Nanobody substitutions at a tyrosine-bearing site on a Strongyloidea phosphatase

A tyrosine in a loop, just ahead of a helix bearing a proline and a second tyrosine, marks the site considered here on a protein-tyrosine-phosphatase from Strongyloidea. Acidic, basic and other polar side chains lie nearby. The binder is a nanobody (VHH), numbered sequentially along its chain rather than by an antibody scheme. All structures and binding effects below, however credible, are computed and not measured.

Target sequence, possibly one domain of the protein: MDYSLPGVEHPQHESLAFRSISAETLANEIRRLGPEGFNKRYVLVDCRYPYEYDGGHVKCAVNIHDQNELEGVFFPKDQNHPIWSRIPIFYCEFSQKRGPGMALALRSIDRIRNEFNYPKVDYAEMYLLDHGYRKFWNDGCYKVFPFRNSRPMWQCPLNNSLSPRVSGPSSMGVLWGADHESDIRFLNIIDYGRYG

Starting nanobody: QVQLQESGGGLVQPGGSLRLSCAASGSSISDYILGWYRQPPGKQREWVATITRGGRTHYADSVKGRFAISRDNAKNTVYLQMNDLKPEDTAVYYCNAAEDFRSSWGQGTQVTVSS

Backbone model:
């Protein structure tokens, strides 16, 4: 199986189930295809809690944090459903636990469903965003303008890189920025308990 | 697993107040990140408010300053106090309890703000 996107040299996770890609690789692919074209080729899965997703996420991402939803989403009864042709890309905040866990869960379901057609799987090519949403946001111009529900983000202000991207009274970019106190707080601020 | 049941919805005049409750059973809410979402007529469900396990709160801009989320772990209940209600707050309101790989949703309660 040949992967169509370049992987990072030193991924957080070594796995045969997925290839880890950089923030730059993901952002460039979204820019190259545009949101409509990207969604026709990929399904970008934000594996974080719903409030984290609603507070800001990578453009084009859908929120799936519950593994029990995977079979219904990726293996619908309708064999003509467009999801069958999509390439999954998973991420969470750091891509340390939830993102890799969801990717491995999808592969496990896929293998069980195809056990009598070995070595076939329905989602042979799939990706993990290396270092997750935090690194994607922190890398600056690699942002594909994180998009909160109903509130589009600003274009990357590389040509005006000193502006906070959203300097106007509408403040839409400020609401979605990493410096916005209401949505992107690291683990110390959010009582996650999930590393116990 | 946790099961959620909302109550407290109804018809209210603009400028009025309403308090929604979400009773949990099957598990303690102390282990969950809790939230309220709403679905206005003909629109997609949208996030309203979140309270973390540590008690920190987060609000959508459209409700900030008017709504308050709280939790009472002893009563296994989460609340949404809604003040200064506006017609655009009309929606079905849903309670959500989230953990690492799953979330649970209530059935929803209708809030109608109409003169």
């Amino acid at each position: 199986m040949d992967y169509s996107l370049p992987g990072v040299e030193h991924p957080q996770h070594e796995s045969l189930a997925f290839r880890s890609i950089s923030a730059e690789t993901l952002a460039n692919e979204i820019r190259r295809l545009g949101p409509e074209g990207f969604n026709k080729r990929y399904v970008l899965v934000d594996c974080r809690y719903p409030y984290e997703y609603d507070g800001g996420h990578v453009k084009c991402a859908v929120n799936i944090h519950d593994q029990n939803e995977l079979e219904g989403v990726f293996f619908p009864k309708d064999q003509n459903h467009p999801i069958w042709s999509r390439i999954p890309i998973f991420y969470c905040e750091f891509s340390q636990k939830r993102g890799p866990g969801m990717a491995l869960a999808l592969r496990s379901i896929d293998r069980i469903r195809n056990e009598f057609n070995y070595p076939k799987v329905d989602y042979a090519e799939m990706y993990l965003l290396d270092h997750g949403y935090r690194k994607f946001w922190n890398d600056g111009c690699y942002k594909v303008f994180p998009f909160r529900n109903s509130r589009p983000m600003w274009q990357c202000p590389l040509n005006n890189s000193l502006s906070p991207r959203v300097s106007g009274p509408s403040s839409m970019g400020v609401l979605w920025g990493a410096d916005h106190e209401s949505d992107i707080r690291f683990l110390n601020i959010i009582d996650y308990g999930r590393y116990g | 697993q946790v099961q959620l049941q909302e109550s407290g919805g109804g018809l209210v005049q603009p400028g009025g107040s309403l308090r929604l409750s979400c009773a949990a059973s099957g598990s303690s809410i102390s282990d969950y990140i809790l939230g309220w979402y709403r679905q206005p007529p003909g629109k997609q469900r949208e996030w309203v408010a979140t309270i973390t396990r540590g008690g920190r709160t987060h609000y959508a801009d459209s409700v900030k300053g008017r709504f308050a989320i709280s939790r009472d772990n002893a009563k296994n209940t989460v609340y949404l106090q809604m003040n200064d209600l506006k017609p655009e707050d009309t929606a079905v309101y849903y309670c959500n309890a989230a953990e690492d790989f799953r979330s649970s949703w209530g059935q929803g309660t209708q809030v109608t703000v109409s003169s």

Each variant is made from, and compared with, the best design so far, called the parent. The first parent is the starting nanobody, which has no reliable modelled position on the target.

(1) With A98V, E99Q and S103L in CDR3, predicted binding is weaker. The substitutions remove a negative charge and add hydrophobic bulk, but neither parent nor variant docks convincingly, so contacts cannot explain the decline.

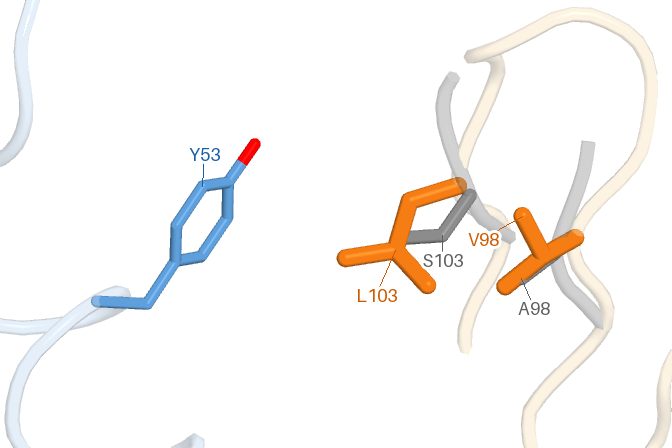
S103L and A98V with target Y53, the parent laid onto the variant's pose; old side chains are gray, new ones orange and target residues blue. Throughout, dashed lines are the polar contacts of just the one model drawn; the text goes by what most predictions agree on, which may be fewer bonds.

(2) R56K in CDR2, together with D100F in CDR3, ranks lower. The first keeps a positive charge, while the second trades a carboxylate for an aromatic ring. The binder's placement stays uncertain, leaving the cause unknown.

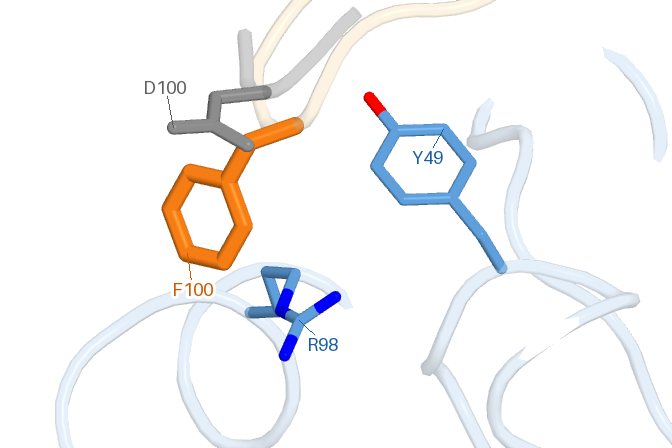
D100F with target Y49 and R98, the parent laid onto the variant's pose.

(3) R53S in CDR2, with E99G and F101Y in CDR3, is predicted to be tolerated, ranking about level with the parent. Removing two charged side chains and adding a hydroxyl to the ring at binder position 101 yields no dependable pose. The starting design remains the parent.

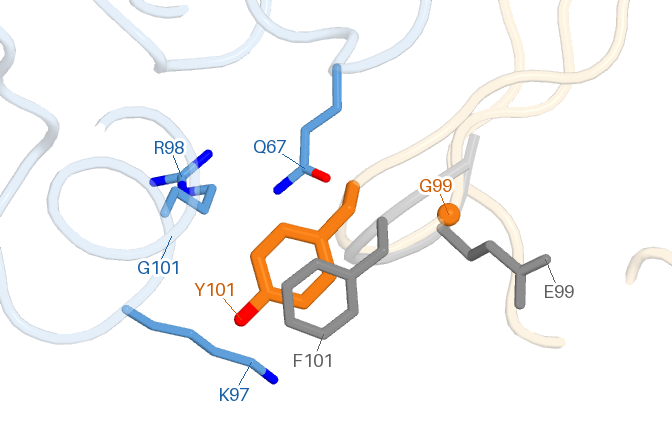
F101Y and E99G with target Q67, K97, R98 and G101, the parent laid onto the variant's pose.

(4) The combination of R56F, D100Y and S103E is predicted to diminish binding. It puts aromatic rings into CDR2 and CDR3 and moves a negative charge along the latter. Again, there are no trustworthy contacts to interpret.

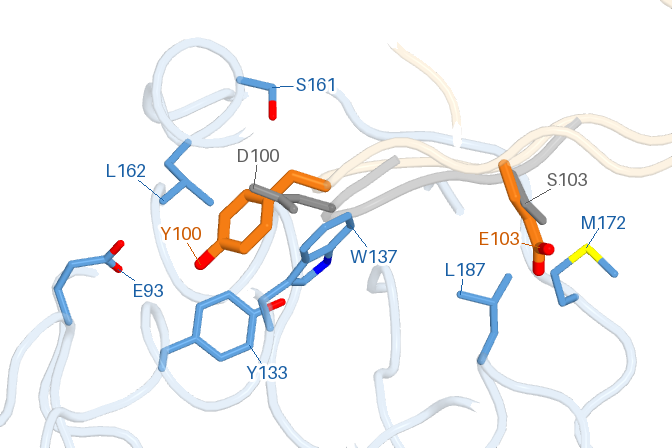
D100Y and S103E with target residues including E93, Y133 and W137, the parent laid onto the variant's pose.

(5) F101W and R102L, neighbours in CDR3, are predicted to be advantageous. A defined pose emerges, in which the binder's W101 makes a backbone-to-backbone hydrogen bond with target Q67 and packs against target Q67, K97, R98, G101 and M102. The binder's L102 also rests on that glutamine. The broad indole plausibly suits a surface formed by long side chains and a glycine, although this variant does not separate the two substitutions. Both are carried forward.

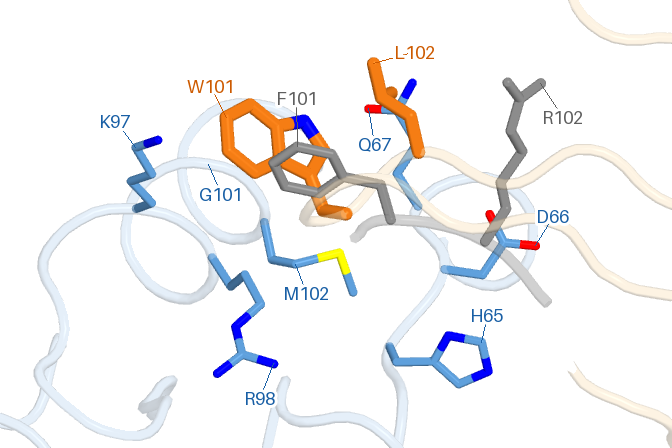
F101W and R102L with target residues including Q67, K97, R98, G101 and M102.

(6) I33V in CDR1, R56S in CDR2 and the reversion L102R in CDR3 are predicted to boost binding greatly. The binder's V33 packs on target Y49 as isoleucine did, binder position 56 has no persistent contact before or after, and the restored arginine only grazes target Q67. These contacts do not account for the gain, though evidently the leucine is not required. This variant becomes the parent.

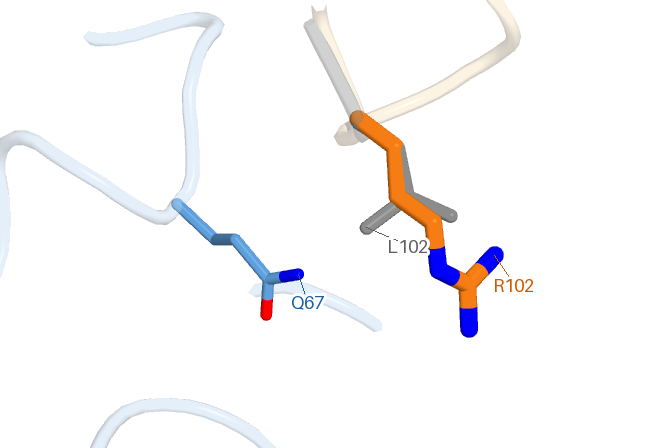
L102R with target Q67.

(7) Under E99D and D100Y in CDR3, the modelled interface deteriorates sharply. The parent's D100 forms a salt bridge with target K97, packs on target R98 and hydrogen-bonds through its backbone to target Y49. Tyrosine packs on both basic residues but cannot pair with their charge, and the bond to Y49 passes to binder D99, whose predecessor hardly reached that ring. As the pose shifts, binder Y37 loses its hydrogen bond to target H65 and binder W101 leaves target M102. A new backbone hydrogen bond from binder S103 to target D66, and the separation of binder D61 from the like-charged target D54, apparently do not compensate. The parent is kept.

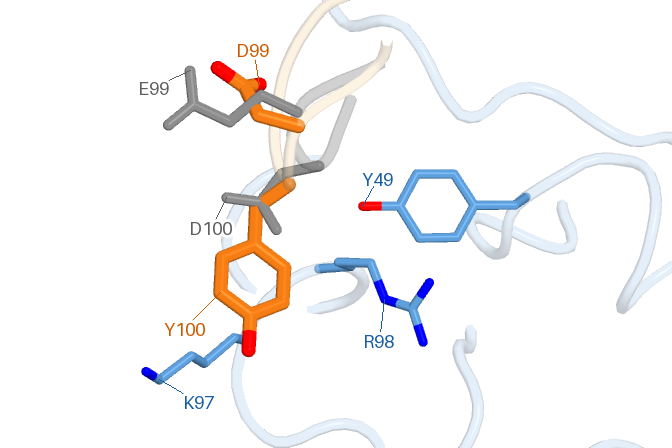
D100Y and E99D with target Y49, K97 and R98, the parent laid onto the variant's pose.

(8) A CDR3 carrying E99Y, W101L and R102N ranks far lower. Binder L101 keeps the backbone bond to target Q67 but loses target K97 and M102, suggesting that leucine covers too little surface. Binder N102 gains a hydrogen bond to target Q67, while binder Y99 stays at the fringe of target Y49. The pose shifts, and at target D66 the binder's S103 swaps packing for a hydrogen bond as its W105 loses one.

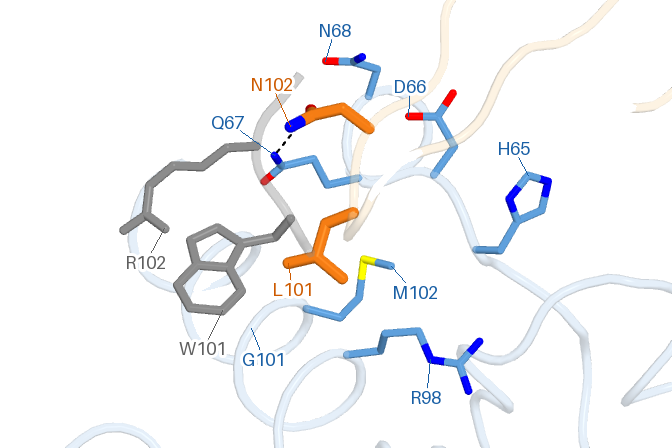
W101L and R102N with target residues including D66, Q67, R98, G101 and M102.

(9) Predicted binding is much weaker with Y59E in CDR2 and A98K in CDR3. The variant no longer docks reliably. In the parent, binder A98 packs on target Y49, where a long, charged lysine may not fit. Binder Y59 only brushes target D54, but a glutamate there could repel it, so either substitution may be responsible.

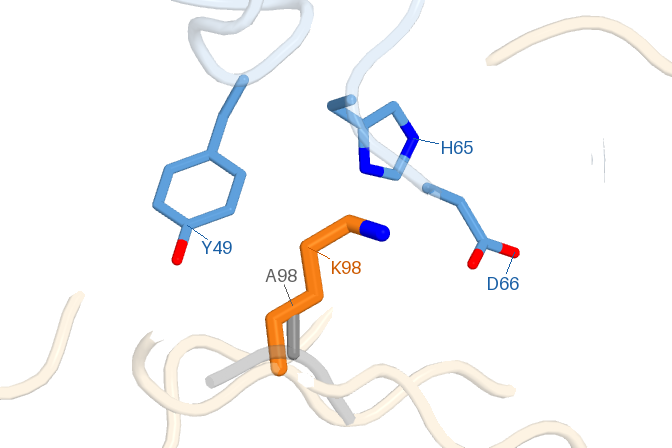
A98K with target Y49, H65 and D66, the variant laid onto the parent's pose.

(10) V33I, E99L and W101F together rank lower. Binder position 33 still packs on target Y49, and position 99 still scarcely meets it. Phenylalanine preserves the tryptophan's contacts except that with target K97. The smaller ring may explain the decline, although the return of isoleucine or the loss of the glutamate could contribute.

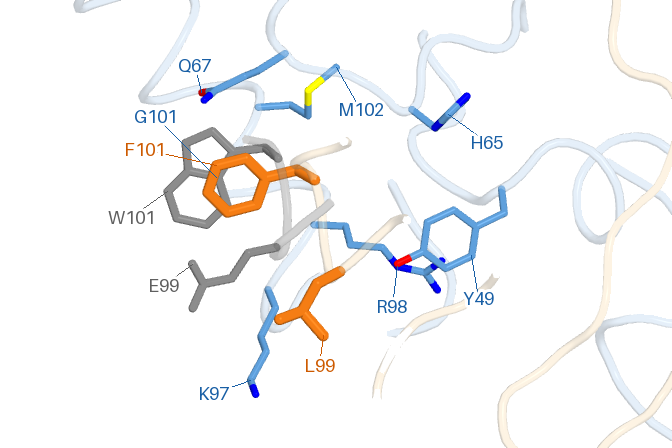
W101F and E99L with target residues including Y49, Q67, K97, R98 and M102.

(11) E99V with D100R is predicted to be severely damaging. No credible pose remains. The valine replaces a residue with little target contact, whereas the arginine puts a positive charge where aspartate met target K97 and R98. Repulsion is a reasonable, though unisolated, explanation.

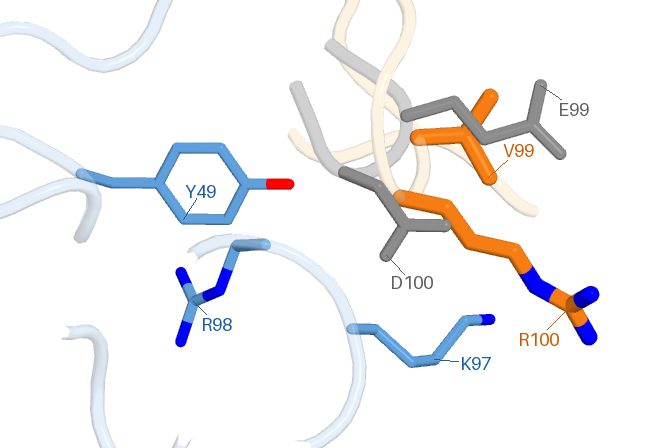
D100R and E99V with target Y49, K97 and R98, the variant laid onto the parent's pose.

(12) The pair D100Q and W101A is predicted to diminish binding substantially. Both backbone hydrogen bonds, to target Y49 and Q67, survive. However, the neutral glutamine packs on target K97 without a salt bridge and loses target R98, while the alanine packs only on target M102. Backbone bonding thus seems insufficient without the side chains that accompany it.

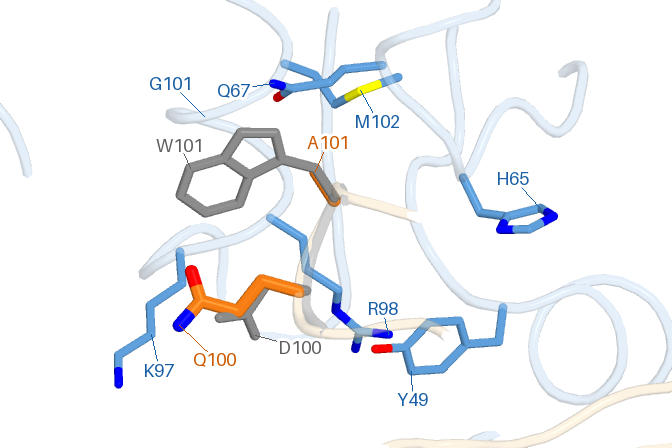
W101A and D100Q with target residues including Y49, Q67, K97, R98 and M102.

(13) When T52F in CDR2 accompanies W101M, the modelled interface deteriorates markedly. The binder's position becomes uncertain. Phenylalanine may crowd target Y51, on which the threonine packed, and flexible methionine may be a poor replacement for the flat indole between target Q67 and R98.

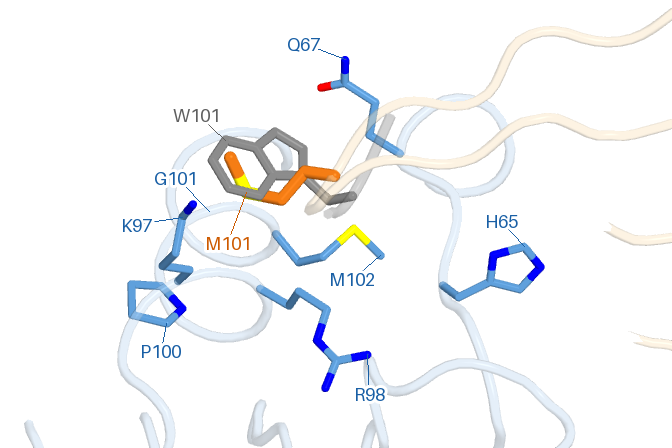
W101M with target residues including Q67, K97, R98, G101 and M102, the variant laid onto the parent's pose.

(14) A98P, D100S and S103T, all in CDR3, rank far below the parent. The variant lacks a dependable pose. The replaced residues contacted target Y49, K97, R98 and D66. Serine cannot form the salt bridge and proline may distort the loop, but their effects cannot be separated from that of the threonine.

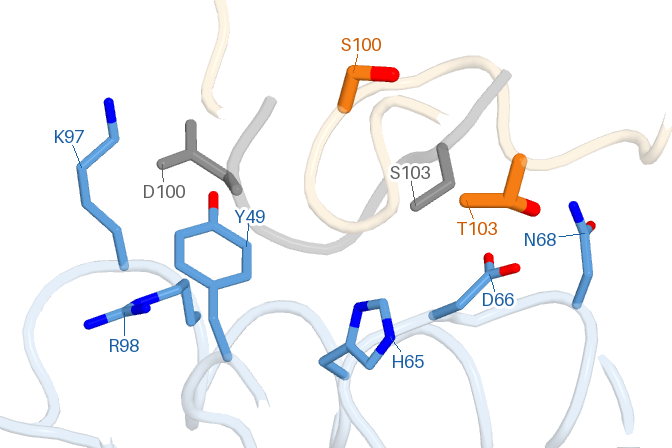
D100S and S103T with target residues including Y49, D66, K97 and R98, the variant laid onto the parent's pose.

(15) T52I and A98P give much weaker predicted binding. The nanobody adopts a different pose, with its I52 skimming target E115 and Y118, and its P98 packing on target L16 and sharing a backbone hydrogen bond with it. These replace packing on target Y51 and Y49, respectively, and probably reflect loss of the original fit more than a useful second site.

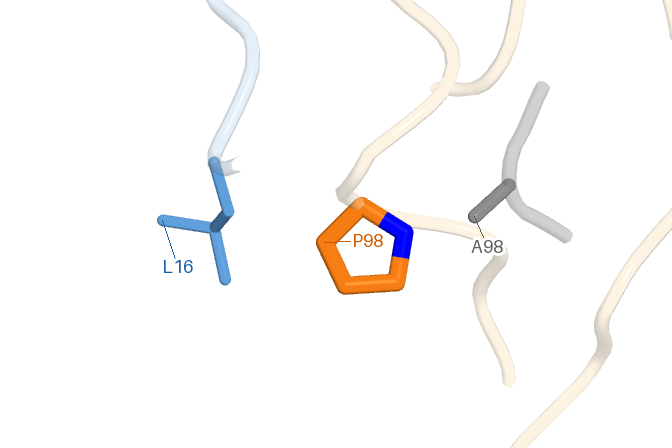
A98P with target L16, the parent laid onto the variant's pose.

(16) Predicted binding is weaker for T50S in CDR2 combined with E99W. Serine still packs on target Y51, and the large tryptophan makes no more than glancing contact with target Y49. Binder D100 gains packing on target K97, and binder S103 exchanges packing for a hydrogen bond at target D66. The contacts offer no clear reason for the decline, though losing the threonine methyl may matter.

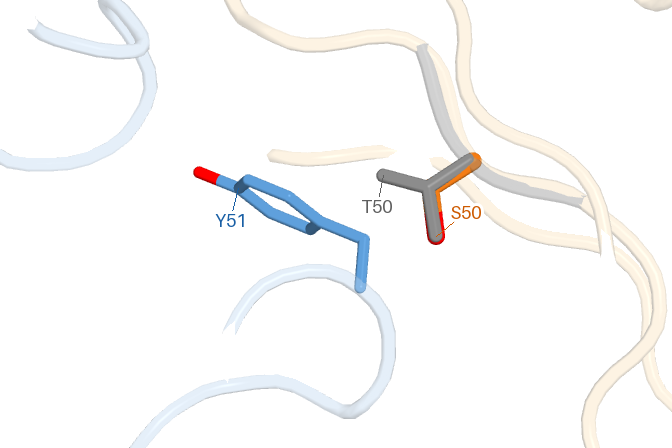
T50S with target Y51, the parent laid onto the variant's pose.

(17) H58N in CDR2, alongside D100A, is predicted to be highly damaging. Docking again becomes unreliable. The variant gives up both a ring that packed on target Y51 and the carboxylate paired with target K97, and either loss could unsettle the complex.

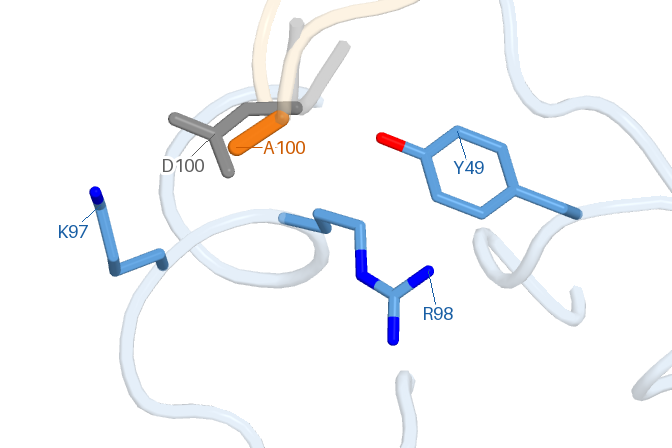
D100A with target Y49, K97 and R98, the variant laid onto the parent's pose.

(18) With A98I, R102K and S103G, the design ranks much lower. No convincing pose is found. Isoleucine may be too bulky against target Y49, and glycine removes the side chain that lay on target D66. The lysine conserves charge at a position only marginally touching target Q67, so it seems the least likely cause.

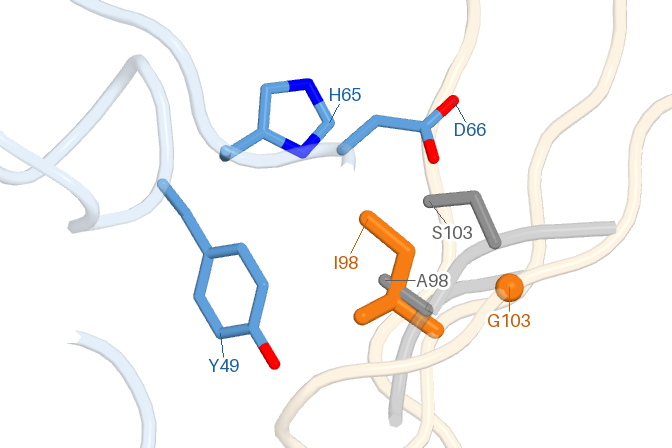
S103G and A98I with target Y49, H65 and D66, the variant laid onto the parent's pose.

The best design overall is variant 6, which differs from the start by I33V, R56S and F101W. It ranks far above the starting nanobody, and its predicted interface is of moderate confidence.

Final nanobody: QVQLQESGGGLVQPGGSLRLSCAASGSSISDYVLGWYRQPPGKQREWVATITRGGSTHYADSVKGRFAISRDNAKNTVYLQMNDLKPEDTAVYYCNAAEDWRSSWGQGTQVTVSS

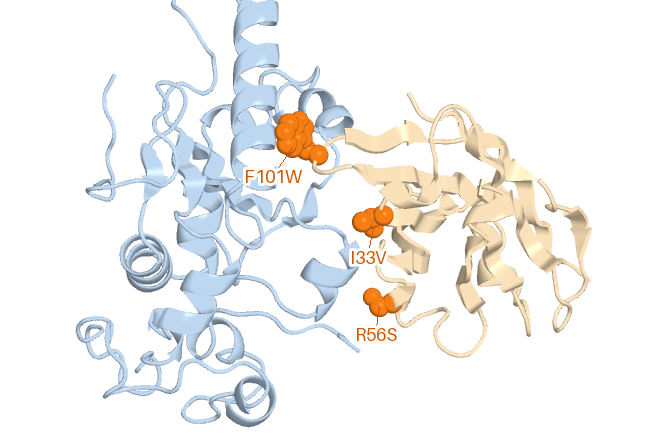
The final complex, with the target pale blue, the binder pale orange and side chains that differ from the start as orange spheres.

Against this target, the predictions favor a CDR3 with aspartate at position 100, paired with target K97, and tryptophan at 101, spanning target Q67, K97, R98, G101 and M102. Small residues at binder positions 33 and 98, valine and alanine, meet target Y49, while binder T50, T52 and H58 pack on target Y51. The framework also takes part: its W47 lies against target P50, Y51 and D54, its Y37 packs on P50 and hydrogen-bonds to H65, and its W105 hydrogen-bonds to target D66, on which binder S103 rests.

The predictions disfavor removing the negative charge at binder position 100, shrinking the side chain at 101, and placing bulk or proline at 98 or larger hydrophobic residues at 52. No replacement tried at 99 creates substantial packing. Because every variant combines substitutions, these preferences are inferred from recurring patterns, and none is established for a single residue alone.